# Mutations in a minibinder against a Rivularia Knr4/Smi1-like protein

The target is a Knr4/Smi1-like domain-containing protein from an unclassified Rivularia.

Target sequence: MSDLTDALNRIFDWLKKHPSEKYASVDVLQPGLSYEEIEIKVADLPFKLPEEVYELYQWRNGTCEGEEDFSKFFNGYAFLSLESAIEEYEELNWKSYWFPIFYLDSRDYLVVSCKSEELAPISRIYLGGGEDGELLFSSFTEMMFIIANSYESKAYL

Starting binder sequence: MRKKLPMTFAELRKEFDKELANFIMVVKMDISPDVSREEFKKRIIDNLRGAFSEEEIEEFLPQVEEFLKIVY

Predicted complex (target, then binder):
Amino acid sequence: MSDLTDALNRIFDWLKKHPSEKYASVDVLQPGLSYEEIEIKVADLPFKLPEEVYELYQWRNGTCEGEEDFSKFFNGYAFLSLESAIEEYEELNWKSYWFPIFYLDSRDYLVVSCKSEELAPISRIYLGGGEDGELLFSSFTEMMFIIANSYESKAYL
Amino acid sequence: MRKKLPMTFAELRKEFDKELANFIMVVKMDISPDVSREEFKKRIIDNLRGAFSEEEIEEFLPQVEEFLKIVY
């Protein structure tokens, strides 16, 4: 089992054990896609998704459509299904290789830089805030470790 | 108003305690780019309270102030 899948499962297990109105239930996560399903859906993108992104969508395919206002997942971000991420990519289109995975409310996205076939560096993008974004993590795995550590460090009393 | 944030977790970890860097990054993921120094500090300390005692948070305060000095 990869380090990324381990981190994702740590987050899943924590959320399952600590239900609250603040965080989305793990029950809203859609089943993971097969490699072949991902290939079909991304066929028209002008880049290849990094291996980390394939692994993410094989693990789970985001949350149910139409639940975004109530789906504060992964530190309060909505986790876009692959279908929804592709739709957002077509709407955003700032840099051709930025692929949105998470968004917060209205103008704030976490995007993956799709220049590498293996690693997915993560930037935060603010609509209307400039073209460069803010690089936060060198890989998606690193981001998931930070989120998992954050959840596990906060004990319920 | 802040002018620049440290760019990545790797950069923060070079300057600061690993656990503090973790909590700073969590705040950076969703905080307003226009946030005041006082509000950013409050968010970092509030996040730390989820995991640490007030005595432990007091030990982090010099590093929190150093981080904010870099950003603001």

All structures and binding effects described here are computed, and only experiments could confirm them.

## Contacts with the target's strands

The first mutant combines F9->W in the binder's first helix with A51->G in its third. F9 pairs backbone to backbone with target L136 and rests against F137, E142 and I146, while A51 only grazes target S153. The combination is predicted to be harmful, and the starting design remains the incumbent. No reliable pose emerges. The larger ring may fit poorly here, or glycine may loosen its helix, but the two effects cannot be separated.

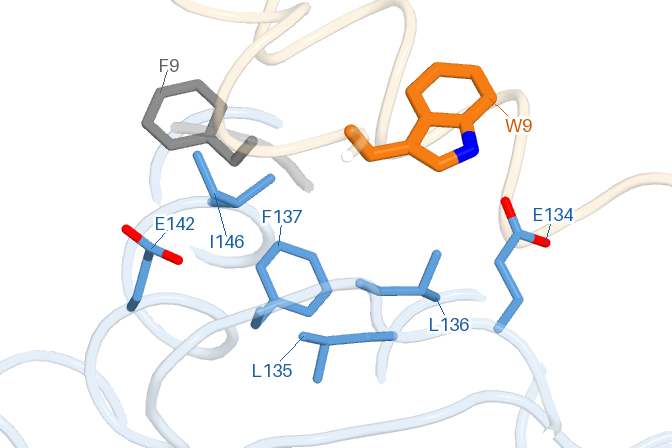
F9->W overlaid on the earlier pose near target L136, F137, E142 and I146, with the old side chain gray, the new one orange and target residues blue. The close-ups each come from a single predicted structure, whose polar contacts are dashed; the text goes by what most predictions agree on, which may be fewer bonds.

P33->S alters a binder loop residue that lies against target Y126. This mutant scores below the incumbent, and its placement is uncertain. Serine probably lacks both the nonpolar surface that proline offers the aromatic ring and the restraint it puts on the loop.

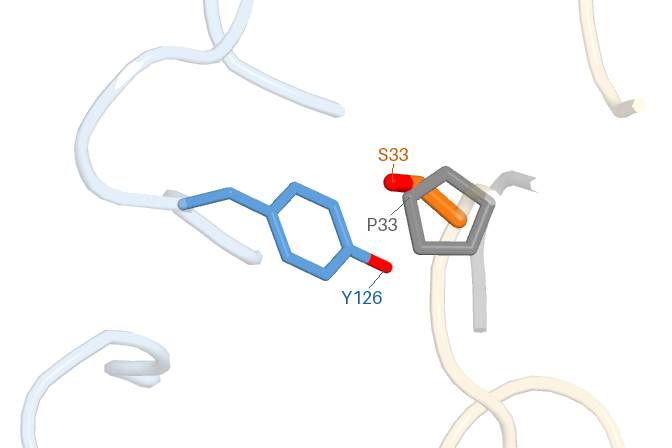
P33->S beside target Y126.

L5->F and M29->A are tested together. L5, in the binder's N-terminal loop, touches target E134. M29, in the second helix, contacts target F137 and I147 and hydrogen-bonds through its backbone to Y77 and R124. The predicted effect is negative, with no dependable pose. Shortening methionine could leave a hydrophobic gap, although the ring at position 5 may also contribute.

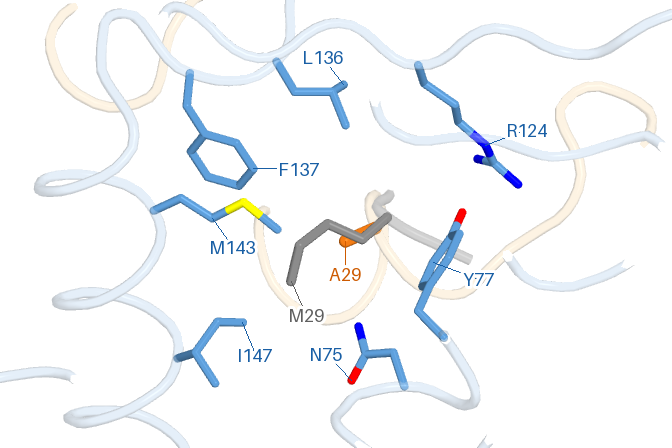
M29->A among target residues including Y77, R124, F137 and I147.

F9->H replaces the binder ring that sits against target F137, E142 and I146. The mutation is predicted to be deleterious, and the complex has no well-defined arrangement. Histidine is smaller and more polar, so it is probably a poor partner for this largely hydrophobic patch.

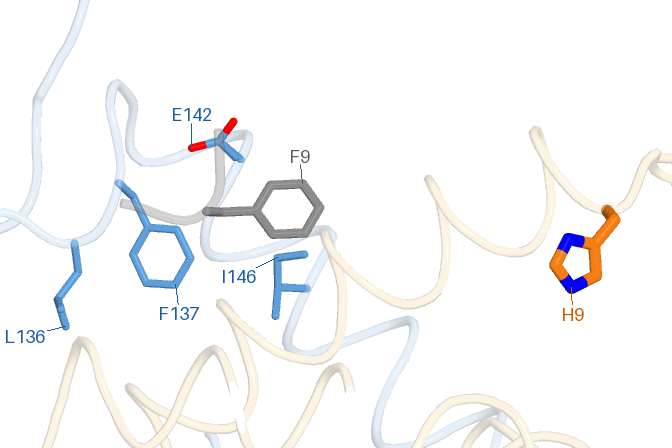
F9->H overlaid on the earlier pose, with target L136, F137, E142 and I146.

## The second helix and the hydrophobic patch

M25->F changes a residue of the binder's second helix that leans on target L136 and F137. The modelled interaction gets stronger, and this mutant becomes the incumbent. The pose shifts, with F25 keeping F137 and reaching I146, I147 and S150 on the target helix. Binder K4 and L5 gain hydrogen bonds to target G133 and E134, respectively, while the F9 contact with E142, the N22 contact with I146 and the M29 bond to Y77 disappear. A broad, rigid ring seems to fill the space between the target's strand and helix better than methionine does.

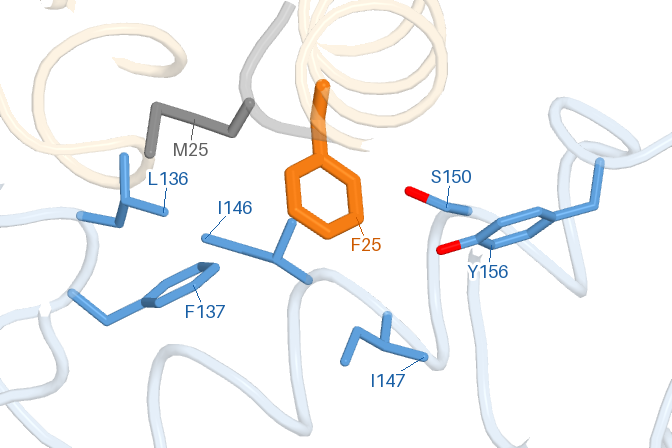
M25->F with target L136, F137, I146, I147 and S150.

In this pose binder N22 lies against target N149 and S150. N22->H is predicted to be very harmful, and the mutant cannot be placed with confidence. The imidazole ring may be awkward in a close polar contact that accommodates a compact amide.

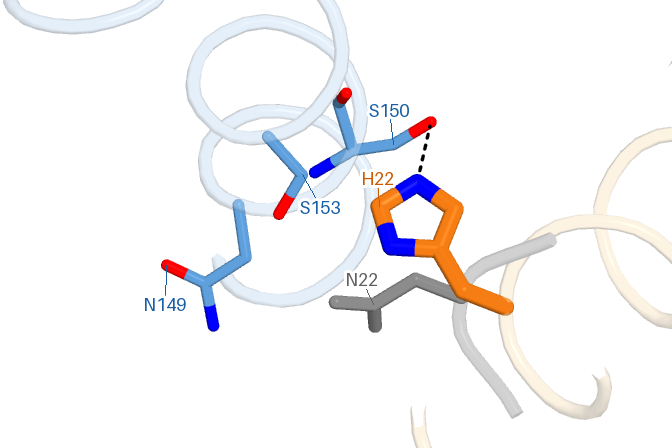
N22->H facing target N149, S150 and S153.

The next mutant carries F9->W, A10->I and F23->H. Binder F9 pairs with the backbone of target L136 and touches L136 and F137, A10 scarcely reaches E142 and I146, and F23 rests on A155. The mutant scores far above the incumbent and replaces it, carrying all three mutations forward. W9 retains the backbone pairing and contacts F137 and I146, I10 settles against E142 and I146, and H23 stays on A155. Binder D30 also gains a backbone hydrogen bond to target R107. Fuller coverage of the hydrophobic patch is a plausible reason, although no single mutation can be credited from this comparison. Tryptophan also appeared in the first mutant, so its effect may depend on the accompanying mutations or the pose.

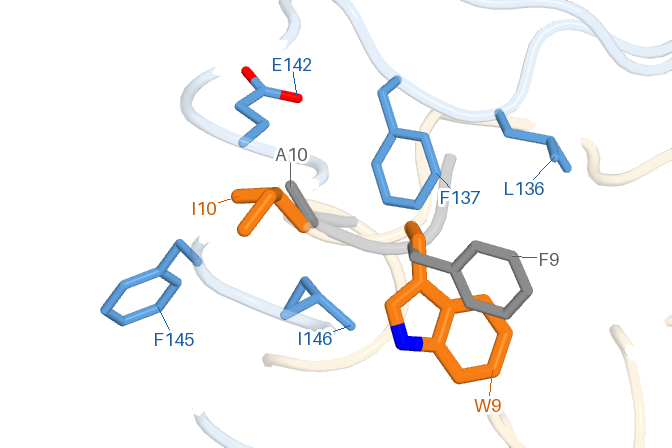
F9->W and A10->I with target L136, F137, E142, F145 and I146.

W9->F and F25->M restore two original residues and are combined with M29->N. Both binder rings touch target F137 and I146, and F25 also reaches I147. M29 now nestles among target N75, Y77, L110 and L136, with backbone hydrogen bonds to R107 and R124. The modelled interaction gets much weaker, and no trustworthy pose remains. Shrinking three hydrophobic side chains and making one of them polar probably strips the center of the interface, though each mutation's share is unknown.

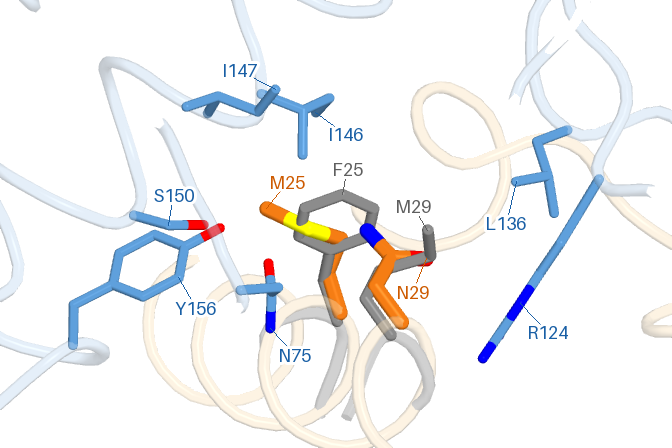
M29->N and F25->M overlaid on the earlier pose, near target N75, R124, L136, I146 and I147.

I24->L affects a second-helix position with no persistent target contact. It is predicted to be beneficial and is retained. L24 likewise stays clear of the target. Binder W9 gains contact with target L136, while R13 leaves I146 and K28 loses its backbone bond to R124. These changes do not explain the result well, and leucine may simply suit the helix better than beta-branched isoleucine.

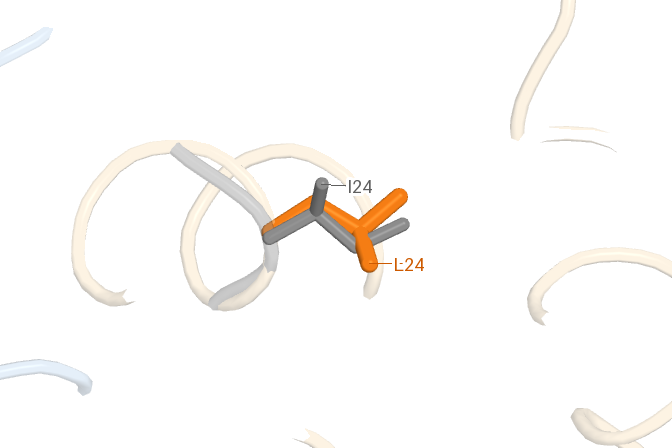
I24->L, with no target residue near enough to be drawn.

## The borders of the patch

I10->A shortens the binder side chain that now spans target E142, F145 and I146. The mutant scores below the incumbent. A10 touches only E142, and a renewed contact between binder R13 and I146 does not appear to compensate. This isolated reversal suggests that hydrophobic reach at position 10 contributed to the earlier triple mutant's predicted gain.

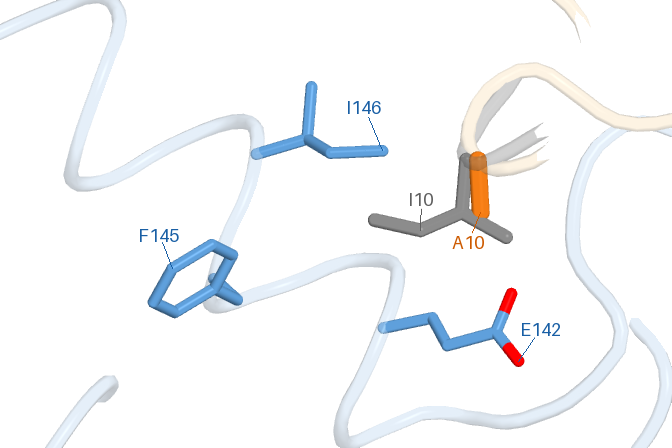
I10->A against target E142, F145 and I146.

Binder D30 hydrogen-bonds to target N75 and, through its backbone, to R107. The predicted effect of D30->Q is negative. Q30 makes neither bond and only brushes N75. Binder M29 also loses its bond to R107 and W9 its contact with L136, although the backbones of K28 and I31 gain bonds to R124. The short, negatively charged aspartate probably fits this polar, arginine-bearing border better than a longer neutral amide.

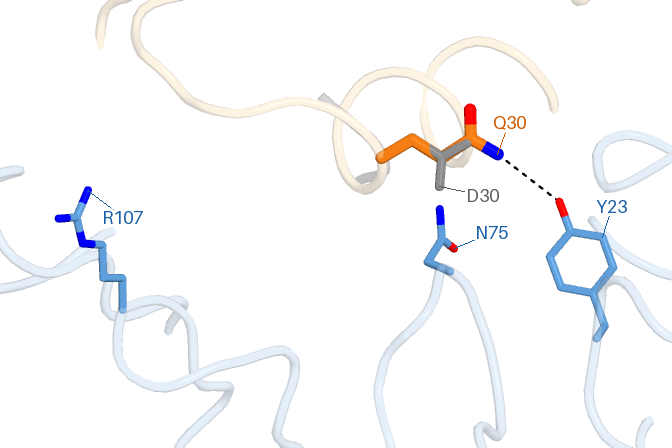
D30->Q near target Y23, N75 and R107.

E15->Y is paired with K28->Y. Binder E15, in the first helix, has no lasting target contact, whereas K28 forms a salt bridge with target E134 but also lies near the positive R124. The pair is predicted to be helpful, and both mutations enter the incumbent. Y28 lies against E134 and hydrogen-bonds to it, while Y15 makes no stable contact. Binder R2 gains a hydrogen bond to target Y126, and W9 loses side-chain contact with L136. Tyrosine at 28 plausibly keeps a partner for E134 while relieving repulsion from R124, but an indirect contribution from Y15 cannot be excluded.

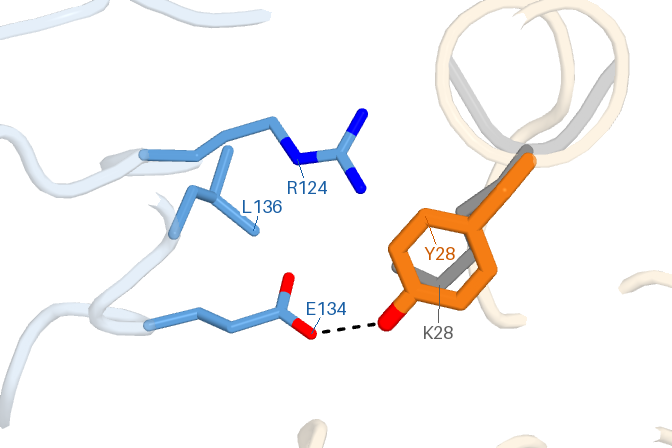
K28->Y with target R124, E134 and L136.

T8->F is combined with D30->Q. Binder T8 runs along target L135, L136 and F137, and D30 bonds to N75 and R107. The modelled interaction gets weaker. F8 trades L136 for S138, and Q30 again gives up the aspartate's hydrogen bonds. Binder L5 picks up L136, but the bonds from R2 to Y126 and from M29 to R107 are lost. Because D30->Q is unfavorable alone, the effect of F8 remains unresolved.

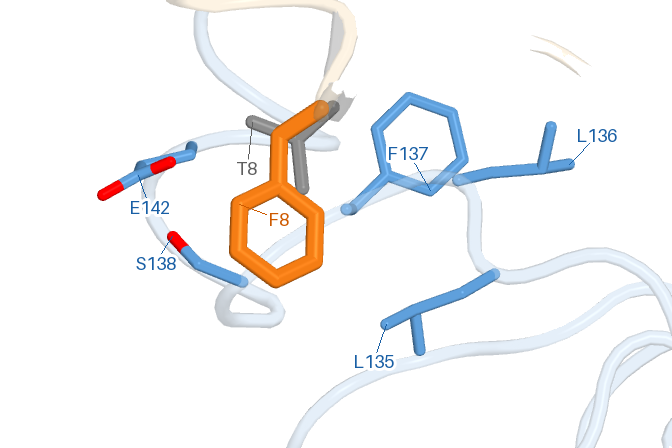
T8->F alongside target L135, L136, F137 and S138.

## The target helix and the binder's N-terminal loop

N22->H is tested in the current incumbent, where binder N22 touches target N149, S150 and S153, hydrogen-bonding to S153 and through its backbone to S150. The mutation is predicted to be strongly deleterious. H22 keeps the same neighbors and the S153 bond, but the S150 bond is lost, as is the contact of binder I10 with target F145. These modest changes only partly explain so large an effect. As in the earlier background, the ring may keep the helices from seating closely.

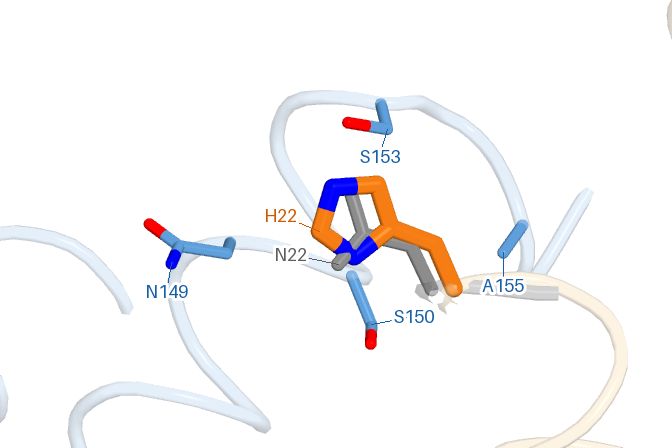
N22->H with target N149, S150, S153 and A155.

I10->S puts a small polar residue where the binder contacts target E142, F145 and I146. The predicted effect is negative. S10 hydrogen-bonds to E142 but abandons F145 and I146. Together with the alanine result, this suggests that nonpolar bulk matters more here than a bond to the glutamate.

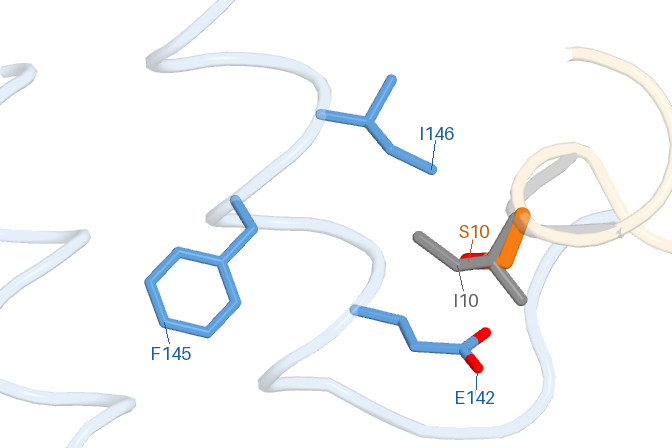
I10->S beside target E142, F145 and I146.

K4->A, R13->L and I31->V are introduced together. Binder K4 hydrogen-bonds to the backbone of target D132 and G133 and lies along E134. R13 lightly touches target I146 and N149, as I31 does R107 and Y126. This mutant scores below the incumbent. A4 loses the hydrogen bonds and V31 has no regular contact, although L13 meets I146 and W9 regains L136. The binder also loses the R2 bond to Y126, the E19 bond to S153 and the I10 contact with F145. Releasing the lysine's hold on the target loop is a plausible cause, but it is not tested separately.

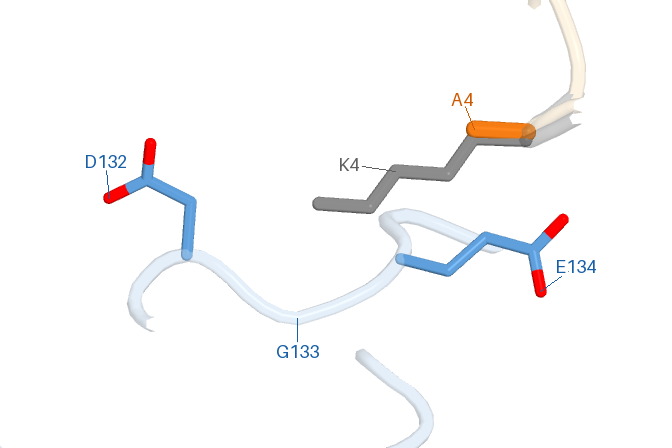
K4->A next to target D132, G133 and E134.

L5->K changes a binder loop residue whose backbone hydrogen-bonds to target E134. The mutation is predicted to be harmful. K5 forms a salt bridge with E134, but the backbone bond disappears. An exposed, flexible charge pair may be worth less than the main-chain contact it replaces.

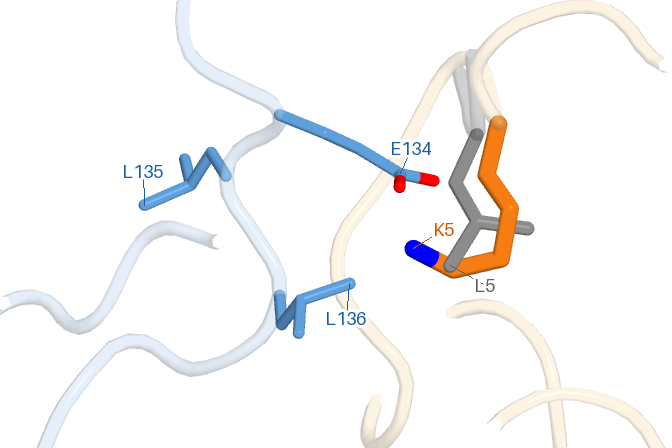
L5->K near target E134, L135 and L136.

## The interface as a whole

The best design is the incumbent established by E15->Y and K28->Y, which also carries F9->W, A10->I, F23->H, I24->L and M25->F. Its predicted binding is much stronger than that of the starting design, and its interface is modelled with confidence.

Final binder sequence: MRKKLPMTWIELRKYFDKELANHLFVVYMDISPDVSREEFKKRIIDNLRGAFSEEEIEEFLPQVEEFLKIVY

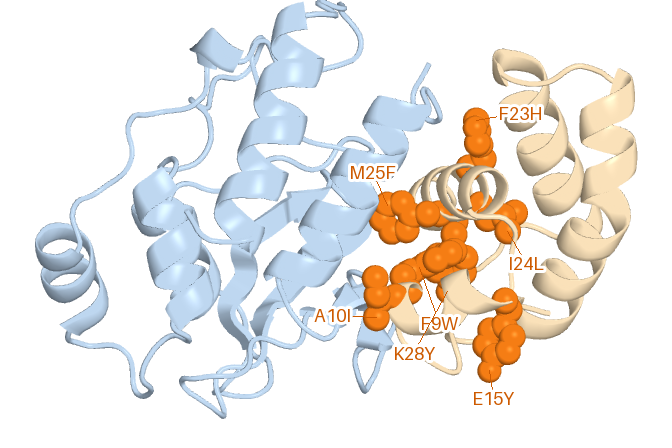
The final complex, with the target pale blue, the binder pale orange and side chains that differ from the start as orange spheres.

The predictions favor a binder that covers target F137, F145, I146 and I147 with substantial hydrophobic side chains: phenylalanine at 25, isoleucine at 10 and a large aromatic at 9, whose backbone pairs with target L136. Methionine at 29 extends this surface toward target Y77 and L110, although its replacements are tested only in combination.

Around that center, the predictions favor compact polar residues, with binder N22 against target S150 and S153 and binder D30 against N75 and R107. They also support proline at 33 on target Y126 and leucine at 5 and 24. Support is less direct for a neutral tyrosine at 28, near target E134 and R124, and for lysine at 4 on the D132 and G133 backbone.

The changes to avoid, on these predictions, are histidine at 9 or 22, small residues at 10, glutamine at 30 and serine at 33. A new hydrogen bond or salt bridge is not expected to help when it costs hydrophobic contact or an existing backbone bond, as with serine at 10 and lysine at 5.